Designing an antibody against a Geomonas thioesterase family protein

Target sequence: LSVADMHNAGIIFPVVSIHINYRAPARLDDLLEVETTIVEVRNSAFVAGQRVIRKEDGKLLVEAKVTLACVGEGMKARRLPPELKDLLTSELPTTW

Starting antibody Fv: VH: EVQLQESGPSLVKPSQTLSLTCSVTGDPNPRKEMSWIRKFPGNKLEYMGYIDYNGDTDYHPSLKSRISITRDTSKNQYYLQLNSVTTEDTATYYCARTSGDYWGQGTSVTVSS VL: DIVLTQSPATLSVTPGDSVSLSCRASQSVYFDLHWYQQKSHESPRLLIKYASTLESGIPSRFSGSGSGTDFTLSINSVETEDFGMYFCQQLYDPPYTFGGGTKLEIK

Predicted structure:
């Protein structure tokens, strides 16, 4: 199940909240790397962790937790499709 | 390759508890959302319930008073317990990933005196 | 819970025919409807997910259409290996119920 498949089915993921920490400023012409991880999966939403890192020196510039809601037709909240839940949880640390 | 395999008794007496195990091999994620489904004589499928990534469950309302779905993530096994069975619980029982892409072979259970 | 009604209950055809199977939901399930094939003594096999997306490894003669409450599985030029039971399942709101099935049999 791809992002395009979900969008064609009318499923979108608006951001509903952000908790963000600005650790250091970026400089003009810095090459930046964005690391995205999945932190939490809920029935109708998930939380992504994002870190912005300057590639030159590895310095952490920004870190955030972003909550994205699963929304269907008519901008109504809906449950994550089970296939997507499995995909998102595969990005979490394995514990067994 | 992901494989699911149900195991348990083929014969259970009325009023007893039916206990089944779903063993998963070939899947590195031991917390996939897993459903139990049964097929009655007459080719009718009934969705029984699931257990999700967090271990939370959702059950068909008609079974809610008698069903329990659990798991052991260290063994990559999922369990179905159905209490107080009657002959109407005679069916082939399947575990399947809730997304529907992998199903076990099914295990036939007869409830009879 | 959401009731899925499949029709016809039995469909008798000759290989080479094209057929359509219906699944109707008691309330909107949007696009969250899957189609399965189940042959005798086998487990269900996912054919179509999310109303119209063909599952990997499924022949292109299978297709799905519809949304909301009315869904159709189409088989273009039925082959001998296609005979068996066909089920729809909604995955919009738990319990994730199945339809009563359509038996596709040789005429």
């Amino acid at each position: 199940l791809s992002v395009a498949d979900m969008h064609n089915a009318g499923i979108i993921f608006p951001v509903v909240s952000i908790h963000i920490n600005y650790r250091a400023p970026a400089r003009l012409d810095d090459l930046l790397e964005v690391e995205t991880t999945i932190v939490e999966v809920r029935n109708s939403a998930f939380v992504a962790g994002q870190r912005v890192i300057r590639k030159e020196d590895g310095k952490l510039l920004v870190e955030a937790k972003v909550t994205l809601a699963c929304v269907g037709e008519g901008m109504k909240a809906r449950r994550l499709p089970p296939e997507l839940k499995d995909l998102l949880t595969s990005e979490l640390p394995t514990t067994w | 390759e992901v494989q699911l395999q149900e195991s348990g008794p083929s014969l259970v007496k009325p009023s007893q508890t039916l206990s089944l195990t779903c063993s998963v091999t070939g899947d590195p994620n031991p917390r996939k959302e897993m459903s139990w489904i049964r097929k009655f004589p007459g080719n009718k499928l009934e969705y029984m319930g699931y257990i999700d990534y967090n271990g939370d469950t959702d059950y068909h309302p008609s079974l809610k008073s008698r069903i329990s779905i659990t798991r052991d993530t260290s063994k990559n096994q999922y369990y179905l317990q159905l209490n107080s069975v009657t002959t109407e619980d005679t069916a082939t029982y399947y575990c399947a990933r809730t997304s529907g892409d992998y199903w076990g072979q099914g295990t036939s259970v007869t409830v009879s005196s | 819970d959401i009731v899925l009604t499949q029709s016809p209950a039995t469909l008798s055809v000759t290989p080479g025919d094209s057929v359509s199977l219906s699944c109707r939901a008691s309330q909107s399930v949007y696009f969250d409807l899957h189609w399965y094939q189940q042959k005798s003594h086998e487990s269900p096999r996912l054919l179509i997910k999310y109303a119209s997306t063909l599952e990997s490894g499924i022949p292109s003669r299978f297709s799905g259409s519809g949304s909301g409450t009315d869904f159709t599985l189409s088989i273009n030029s039925v082959e001998t290996e296609d005979f068996g039971m066909y089920f729809c399942q909604q995955l919009y709101d738990p319990p994730y119920t199945f339809g009563g099935g359509t038996k596709l049999e040789i005429k």

The heavy chain meets a target helix at P82, E83, K85, D86 and T89, along with loop residues R79 and L92. The light chain shares P82, E83 and R79 and also reaches L1, A9, E73, R78 and P81. Numbering runs sequentially along each chain, not by an antibody convention. All structures and outcomes here are computed, not measured. Each trial edits the best design so far, called the parent.

Trial 1. What does light-chain L91Q, in CDR-L3, do?

Result: It is predicted to weaken binding. Leucine packs against target P82, while the glutamine variant has no dependable modelled pose. A polar amide may be a poor partner for proline's nonpolar ring.

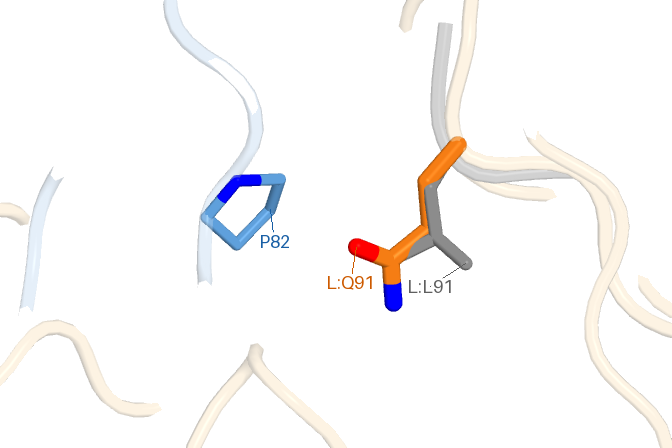
Light-chain L91Q beside target P82, with the old side chain gray, the new one orange and target residues blue. These views use one predicted model apiece and draw its polar contacts as dashes; the text counts only contacts that most of the models share.

Trial 2. How does light-chain D32E, in CDR-L1, fare?

Result: Binding is predicted to weaken greatly. Aspartate forms a salt bridge with target R78, and with glutamate the complex cannot be placed reliably. Since the charge is unchanged, the extra length probably does not fit.

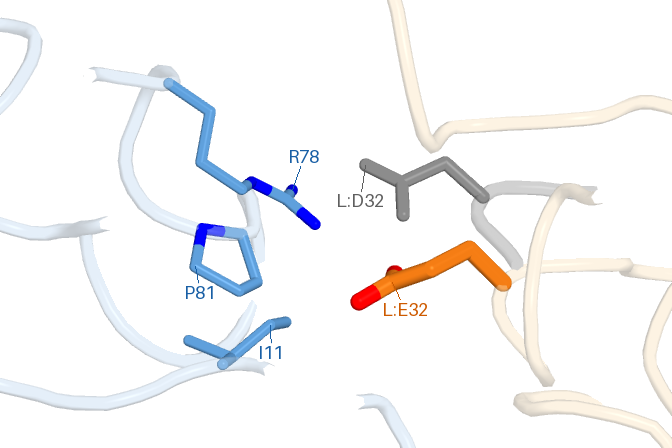
Light-chain D32E with target I11, R78 and P81.

Trial 3. What follows from heavy-chain D52E with light-chain Y92F and P94N?

Result: Together they are predicted to weaken binding sharply. In the parent, D52 in CDR-H2 grazes target N43 and K85, while Y92 and P94 in CDR-L3 rest against target R78 and R79, respectively. The variant's pose is uncertain, and the longer acid, lost hydroxyl and lost proline rigidity cannot be judged separately.

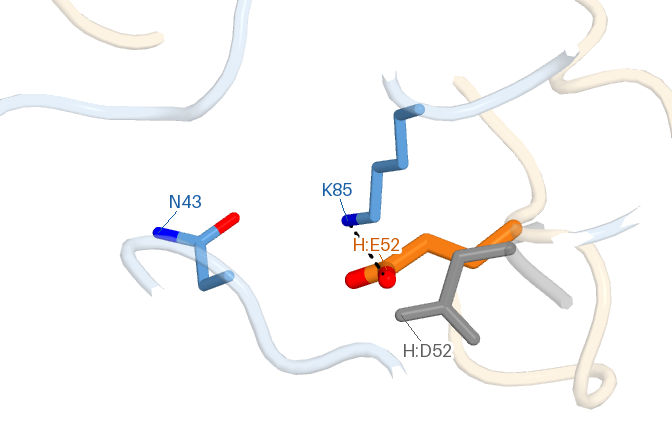
Heavy-chain D52E with target N43 and K85.

Trial 4. What about heavy-chain P30T, E33Q and T98R?

Result: The set is predicted to weaken binding severely. In CDR-H1, P30 has no steady contact, but E33 forms a salt bridge with target K85 and a backbone hydrogen bond to target D86. T98 in CDR-H3 lies against target P82. No trustworthy pose emerges; neutralizing the acid or crowding the proline could each contribute.

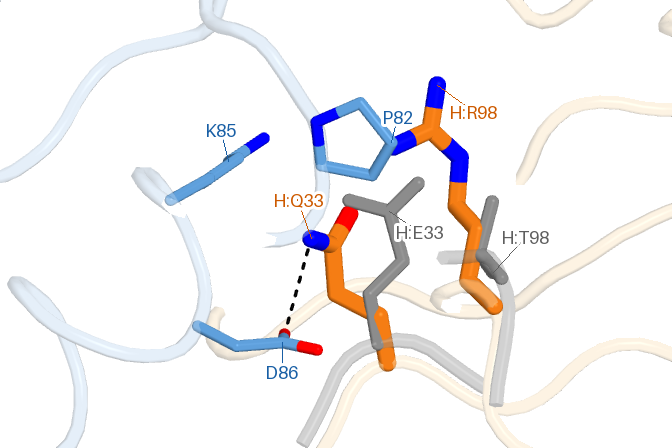
Heavy-chain E33Q and T98R with target P82, K85 and D86.

Trial 5. How do heavy-chain E33K and Y53R affect the complex?

Result: They are predicted to weaken binding by a wide margin. The first puts a positive charge where E33 pairs with target K85. The second replaces a CDR-H2 ring that covers target T89 and L92. Charge repulsion is plausible, but the new contacts are unresolved and neither edit is isolated.

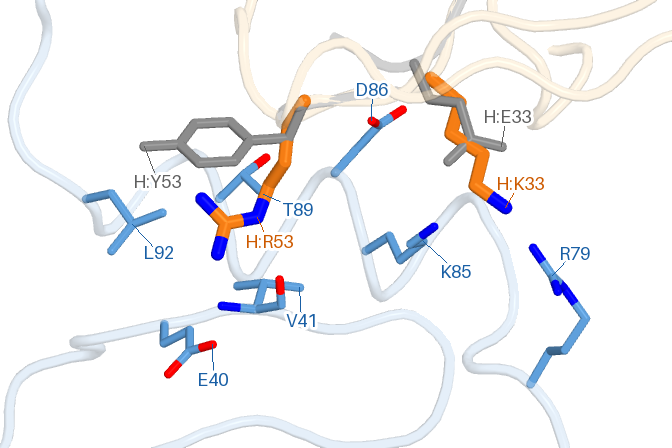
Heavy-chain Y53R and E33K, laid onto the parent's pose, with target E40, V41, R79, K85, D86, T89 and L92.

Trial 6. What happens with light-chain L91F?

Result: This edit is predicted to weaken binding. Leucine's contact with target P82 gives way to an uncertain pose. Phenylalanine is nonpolar too, so, taken with L91Q, this suggests that shape matters as well as hydrophobicity.

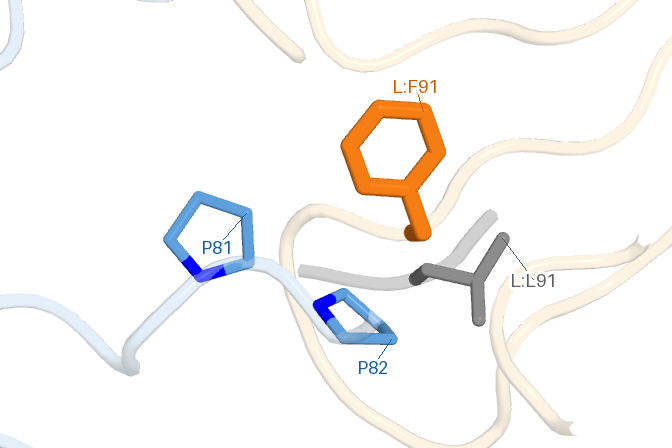
Light-chain L91F with target P81 and P82.

Trial 7. What is the effect of light-chain Y50E, in CDR-L2?

Result: Binding is predicted to weaken. Tyrosine lies against target L1 and P81, whereas the glutamate variant settles into no clear arrangement. An acid may be unwelcome beside these nonpolar residues and the nearby negative charge of target E83.

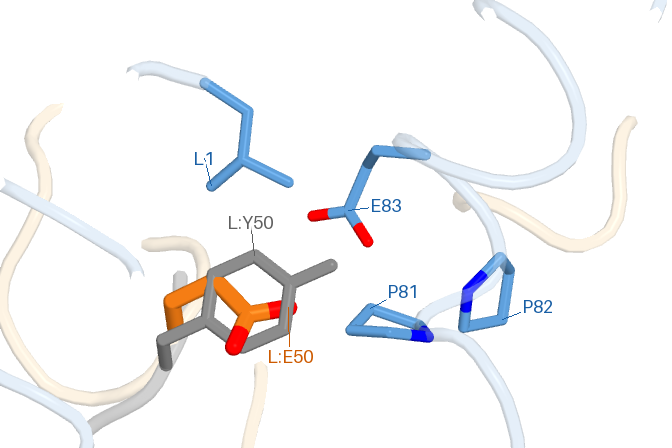
Light-chain Y50E with target L1, P81, P82 and E83.

Trial 8. How do heavy-chain P28S and T98L fare with light-chain Y50W?

Result: The combination is predicted to weaken binding greatly. P28 in CDR-H1 makes no lasting contact, but the other edits enlarge residues that meet the target, T98 at P82 and Y50 at L1 and P81. Crowding is possible, though without a reliable pose the cause stays open.

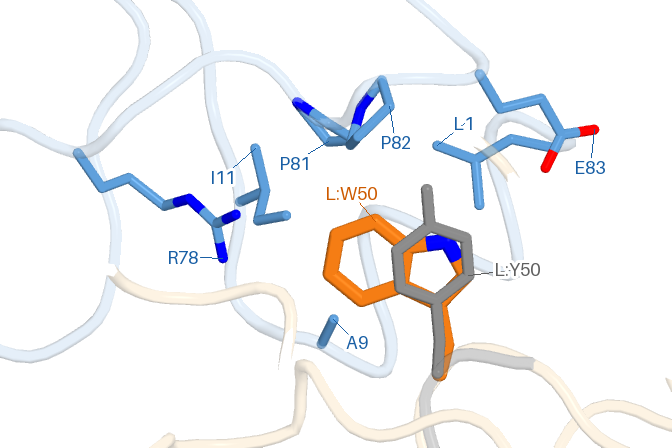
Light-chain Y50W with target L1, A9, I11, R78, P81, P82 and E83.

Trial 9. What does light-chain Y30E, in CDR-L1, do?

Result: It is predicted to strengthen binding and joins the parent. Tyrosine simply leans on target E73. Glutamate packs against target G72 and E73, hydrogen-bonds to the E73 backbone and forms a salt bridge with target R78. These gains apparently outweigh having the two acids close together. Light-chain Y50 also gains contact with target E83.

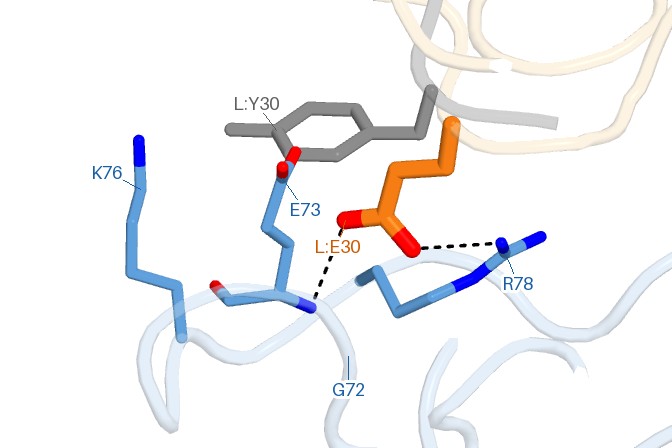
Light-chain Y30E with target G72, E73, K76 and R78.

Trial 10. What comes of light-chain Y50F, L91V and Y96W?

Result: These edits are predicted to weaken binding sharply. In the parent, Y50 covers target L1, P81 and E83, L91 meets target P82, and Y96 in CDR-L3 brushes target R79 and P82. The variant has no dependable pose. Reshaping the surface around the proline may be costly, but no edit can be singled out.

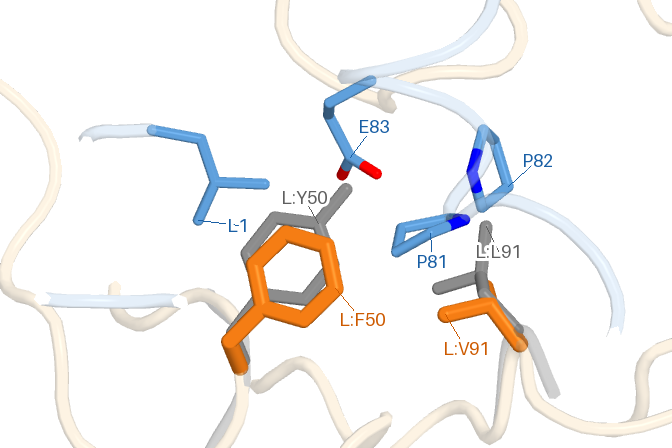
Light-chain Y50F and L91V with target L1, P81, P82 and E83.

Trial 11. What about heavy-chain R31Y with light-chain P94W?

Result: The pair is predicted to weaken binding substantially. Neither residue at CDR-H1 position 31 holds a steady contact. Tryptophan only skims target R79, where proline packed, although heavy-chain D58 gains a salt bridge with that arginine. Poorer packing may contribute, but the contacts do not explain so large a loss.

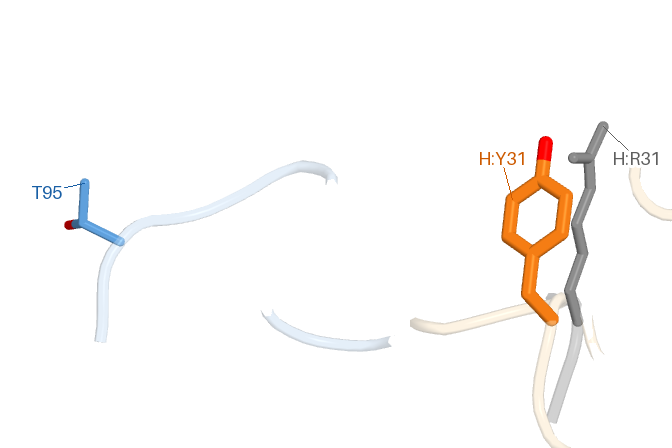
Heavy-chain R31Y with target T95.

Trial 12. How do light-chain F31I and Y50N fare?

Result: They are predicted to strengthen binding, and both are carried forward. Isoleucine in CDR-L1 keeps phenylalanine's nonpolar contact with target A9. Asparagine gives up tyrosine's packing on target L1, P81 and E83, merely grazing E83. The contacts do not account for the gain, but a ring at position 50 appears dispensable in this setting.

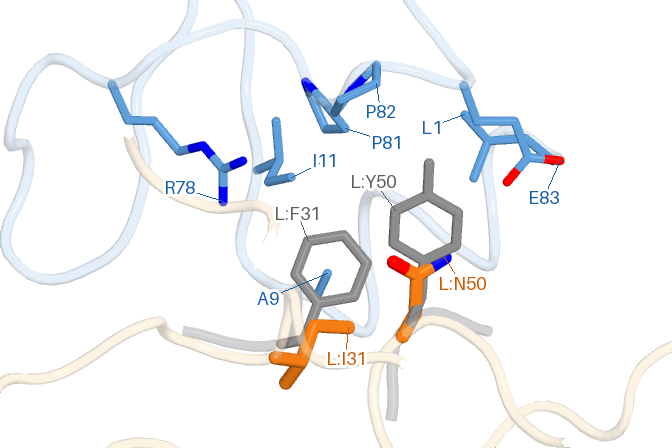
Light-chain Y50N and F31I with target L1, A9, I11, R78, P81, P82 and E83.

Trial 13. What follows from heavy-chain T98G with light-chain L91E and Y92F?

Result: Binding is predicted to weaken severely, and the pose becomes uncertain. T98 and L91 both pack against target P82, and Y92 against target R78. Removing one of the proline's partners and charging the other probably suits it poorly, though the separate effects are unknown.

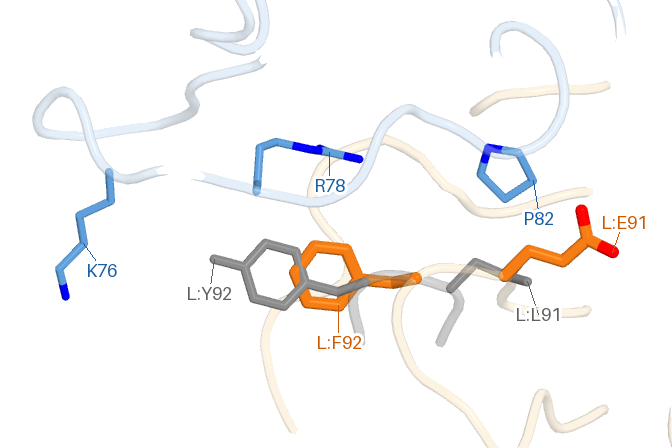
Light-chain Y92F and L91E with target K76, R78 and P82.

Trial 14. What does heavy-chain Y53K do?

Result: The edit is predicted to weaken binding. In this parent, tyrosine contacts target T89, L92 and W96. Lysine keeps T89 and L92, packs on target V41 and hydrogen-bonds to its backbone, but loses W96. Light-chain N50 also picks up target L1. A broad ring may suit this largely nonpolar patch better than a flexible, charged chain.

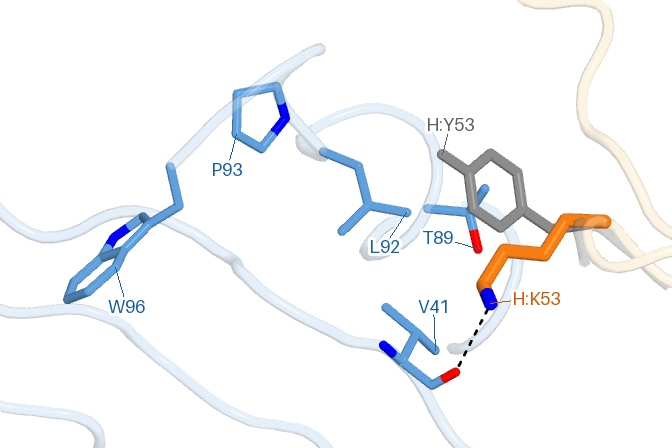
Heavy-chain Y53K with target V41, T89, L92, P93 and W96.

Trial 15. What happens with heavy-chain R31Y and Y53V?

Result: Together they are predicted to weaken binding. Position 31 trades a glancing contact with target W96 for one with target T89. Valine meets target V41 and T89 but lacks tyrosine's reach to L92 and W96. New hydrogen bonds, from heavy-chain N29 to target T89 and heavy-chain N54 to the target V41 backbone, apparently do not compensate.

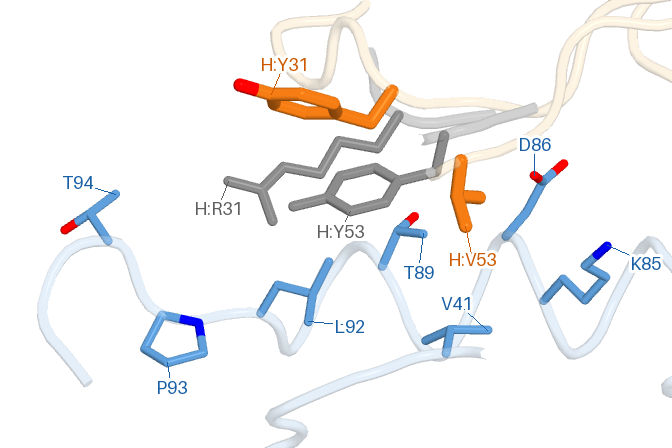
Heavy-chain Y53V and R31Y with target V41, K85, D86, T89, L92, P93 and T94.

Trial 16. How do heavy-chain R31K and M34W fare with light-chain N50F?

Result: The set is predicted to strengthen binding, and all three edits are kept. Where arginine only brushed target W96, lysine packs against target L92 and W96 and hydrogen-bonds to the backbones of P93 and T95, while its own backbone bonds to target T89. Position 34 in CDR-H1 has no steady contact before or after. Phenylalanine restores the packing on target L1, P81 and E83 that asparagine lacked.

Elsewhere, heavy-chain P30 gains target T94, and heavy-chain Y53 packs on target V41 and bonds to its backbone. A salt bridge from heavy-chain D52 to target K85 and a hydrogen bond from light-chain Y96 to target R79 are lost. The lysine's grip is a plausible source of the gain, but no variant isolates it.

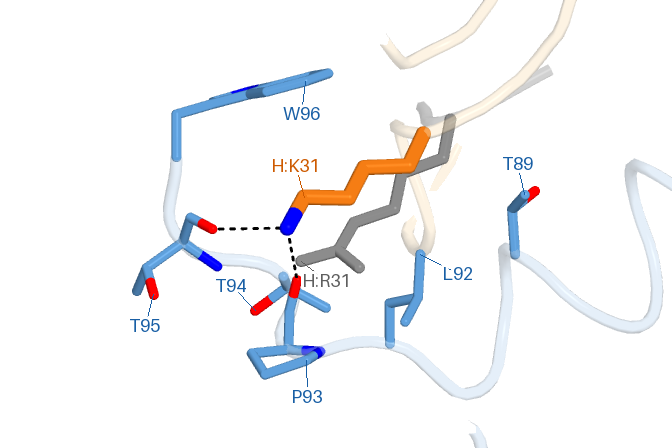
Heavy-chain R31K with target T89, L92, P93, T94, T95 and W96.

The best design overall carries heavy-chain R31K and M34W and light-chain Y30E, F31I and Y50F. It is predicted to bind far more strongly than the start, with a confidently modelled interface.

Final design: VH: EVQLQESGPSLVKPSQTLSLTCSVTGDPNPKKEWSWIRKFPGNKLEYMGYIDYNGDTDYHPSLKSRISITRDTSKNQYYLQLNSVTTEDTATYYCARTSGDYWGQGTSVTVSS VL: DIVLTQSPATLSVTPGDSVSLSCRASQSVEIDLHWYQQKSHESPRLLIKFASTLESGIPSRFSGSGSGTDFTLSINSVETEDFGMYFCQQLYDPPYTFGGGTKLEIK

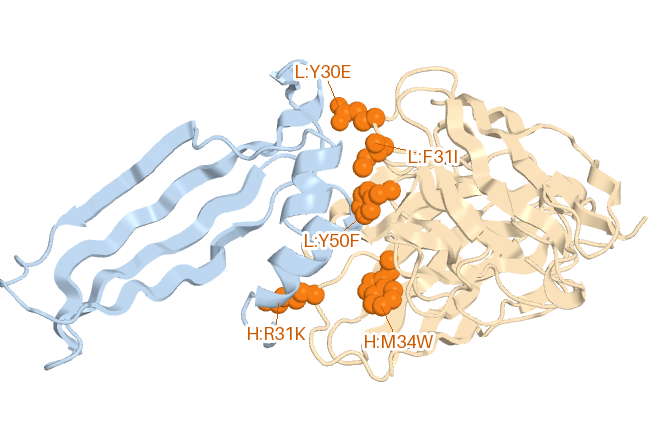
The whole final complex, with the target pale blue, the binder pale orange and side chains that differ from the start as orange spheres.

The predictions favor acids facing the target's basic residues: light-chain E30 and the shorter D32 at R78, and heavy-chain E33 at K85, though E33 is only ever changed alongside other edits. Light-chain K49 supplies the opposite charge for target E83. Around target P82, they favor keeping light-chain L91 and heavy-chain T98, with light-chain Y92 and P94 resting on the neighboring target arginines.

Toward the target's C-terminus, the favored design uses a tyrosine ring at heavy-chain 53 over V41, T89 and L92, and a lysine at heavy-chain 31 to reach the tail's backbone. A nonpolar residue at light-chain 31 meets target A9. Light-chain 50 is more flexible, with asparagine and phenylalanine each appearing in an improved design.

The predictions argue against lengthening light-chain D32, placing glutamine or phenylalanine at light-chain 91, an acid at light-chain 50, or lysine at heavy-chain 53. Combinations that remove the charge partner of target K85 or reshape the surface around target P82 are also disfavored.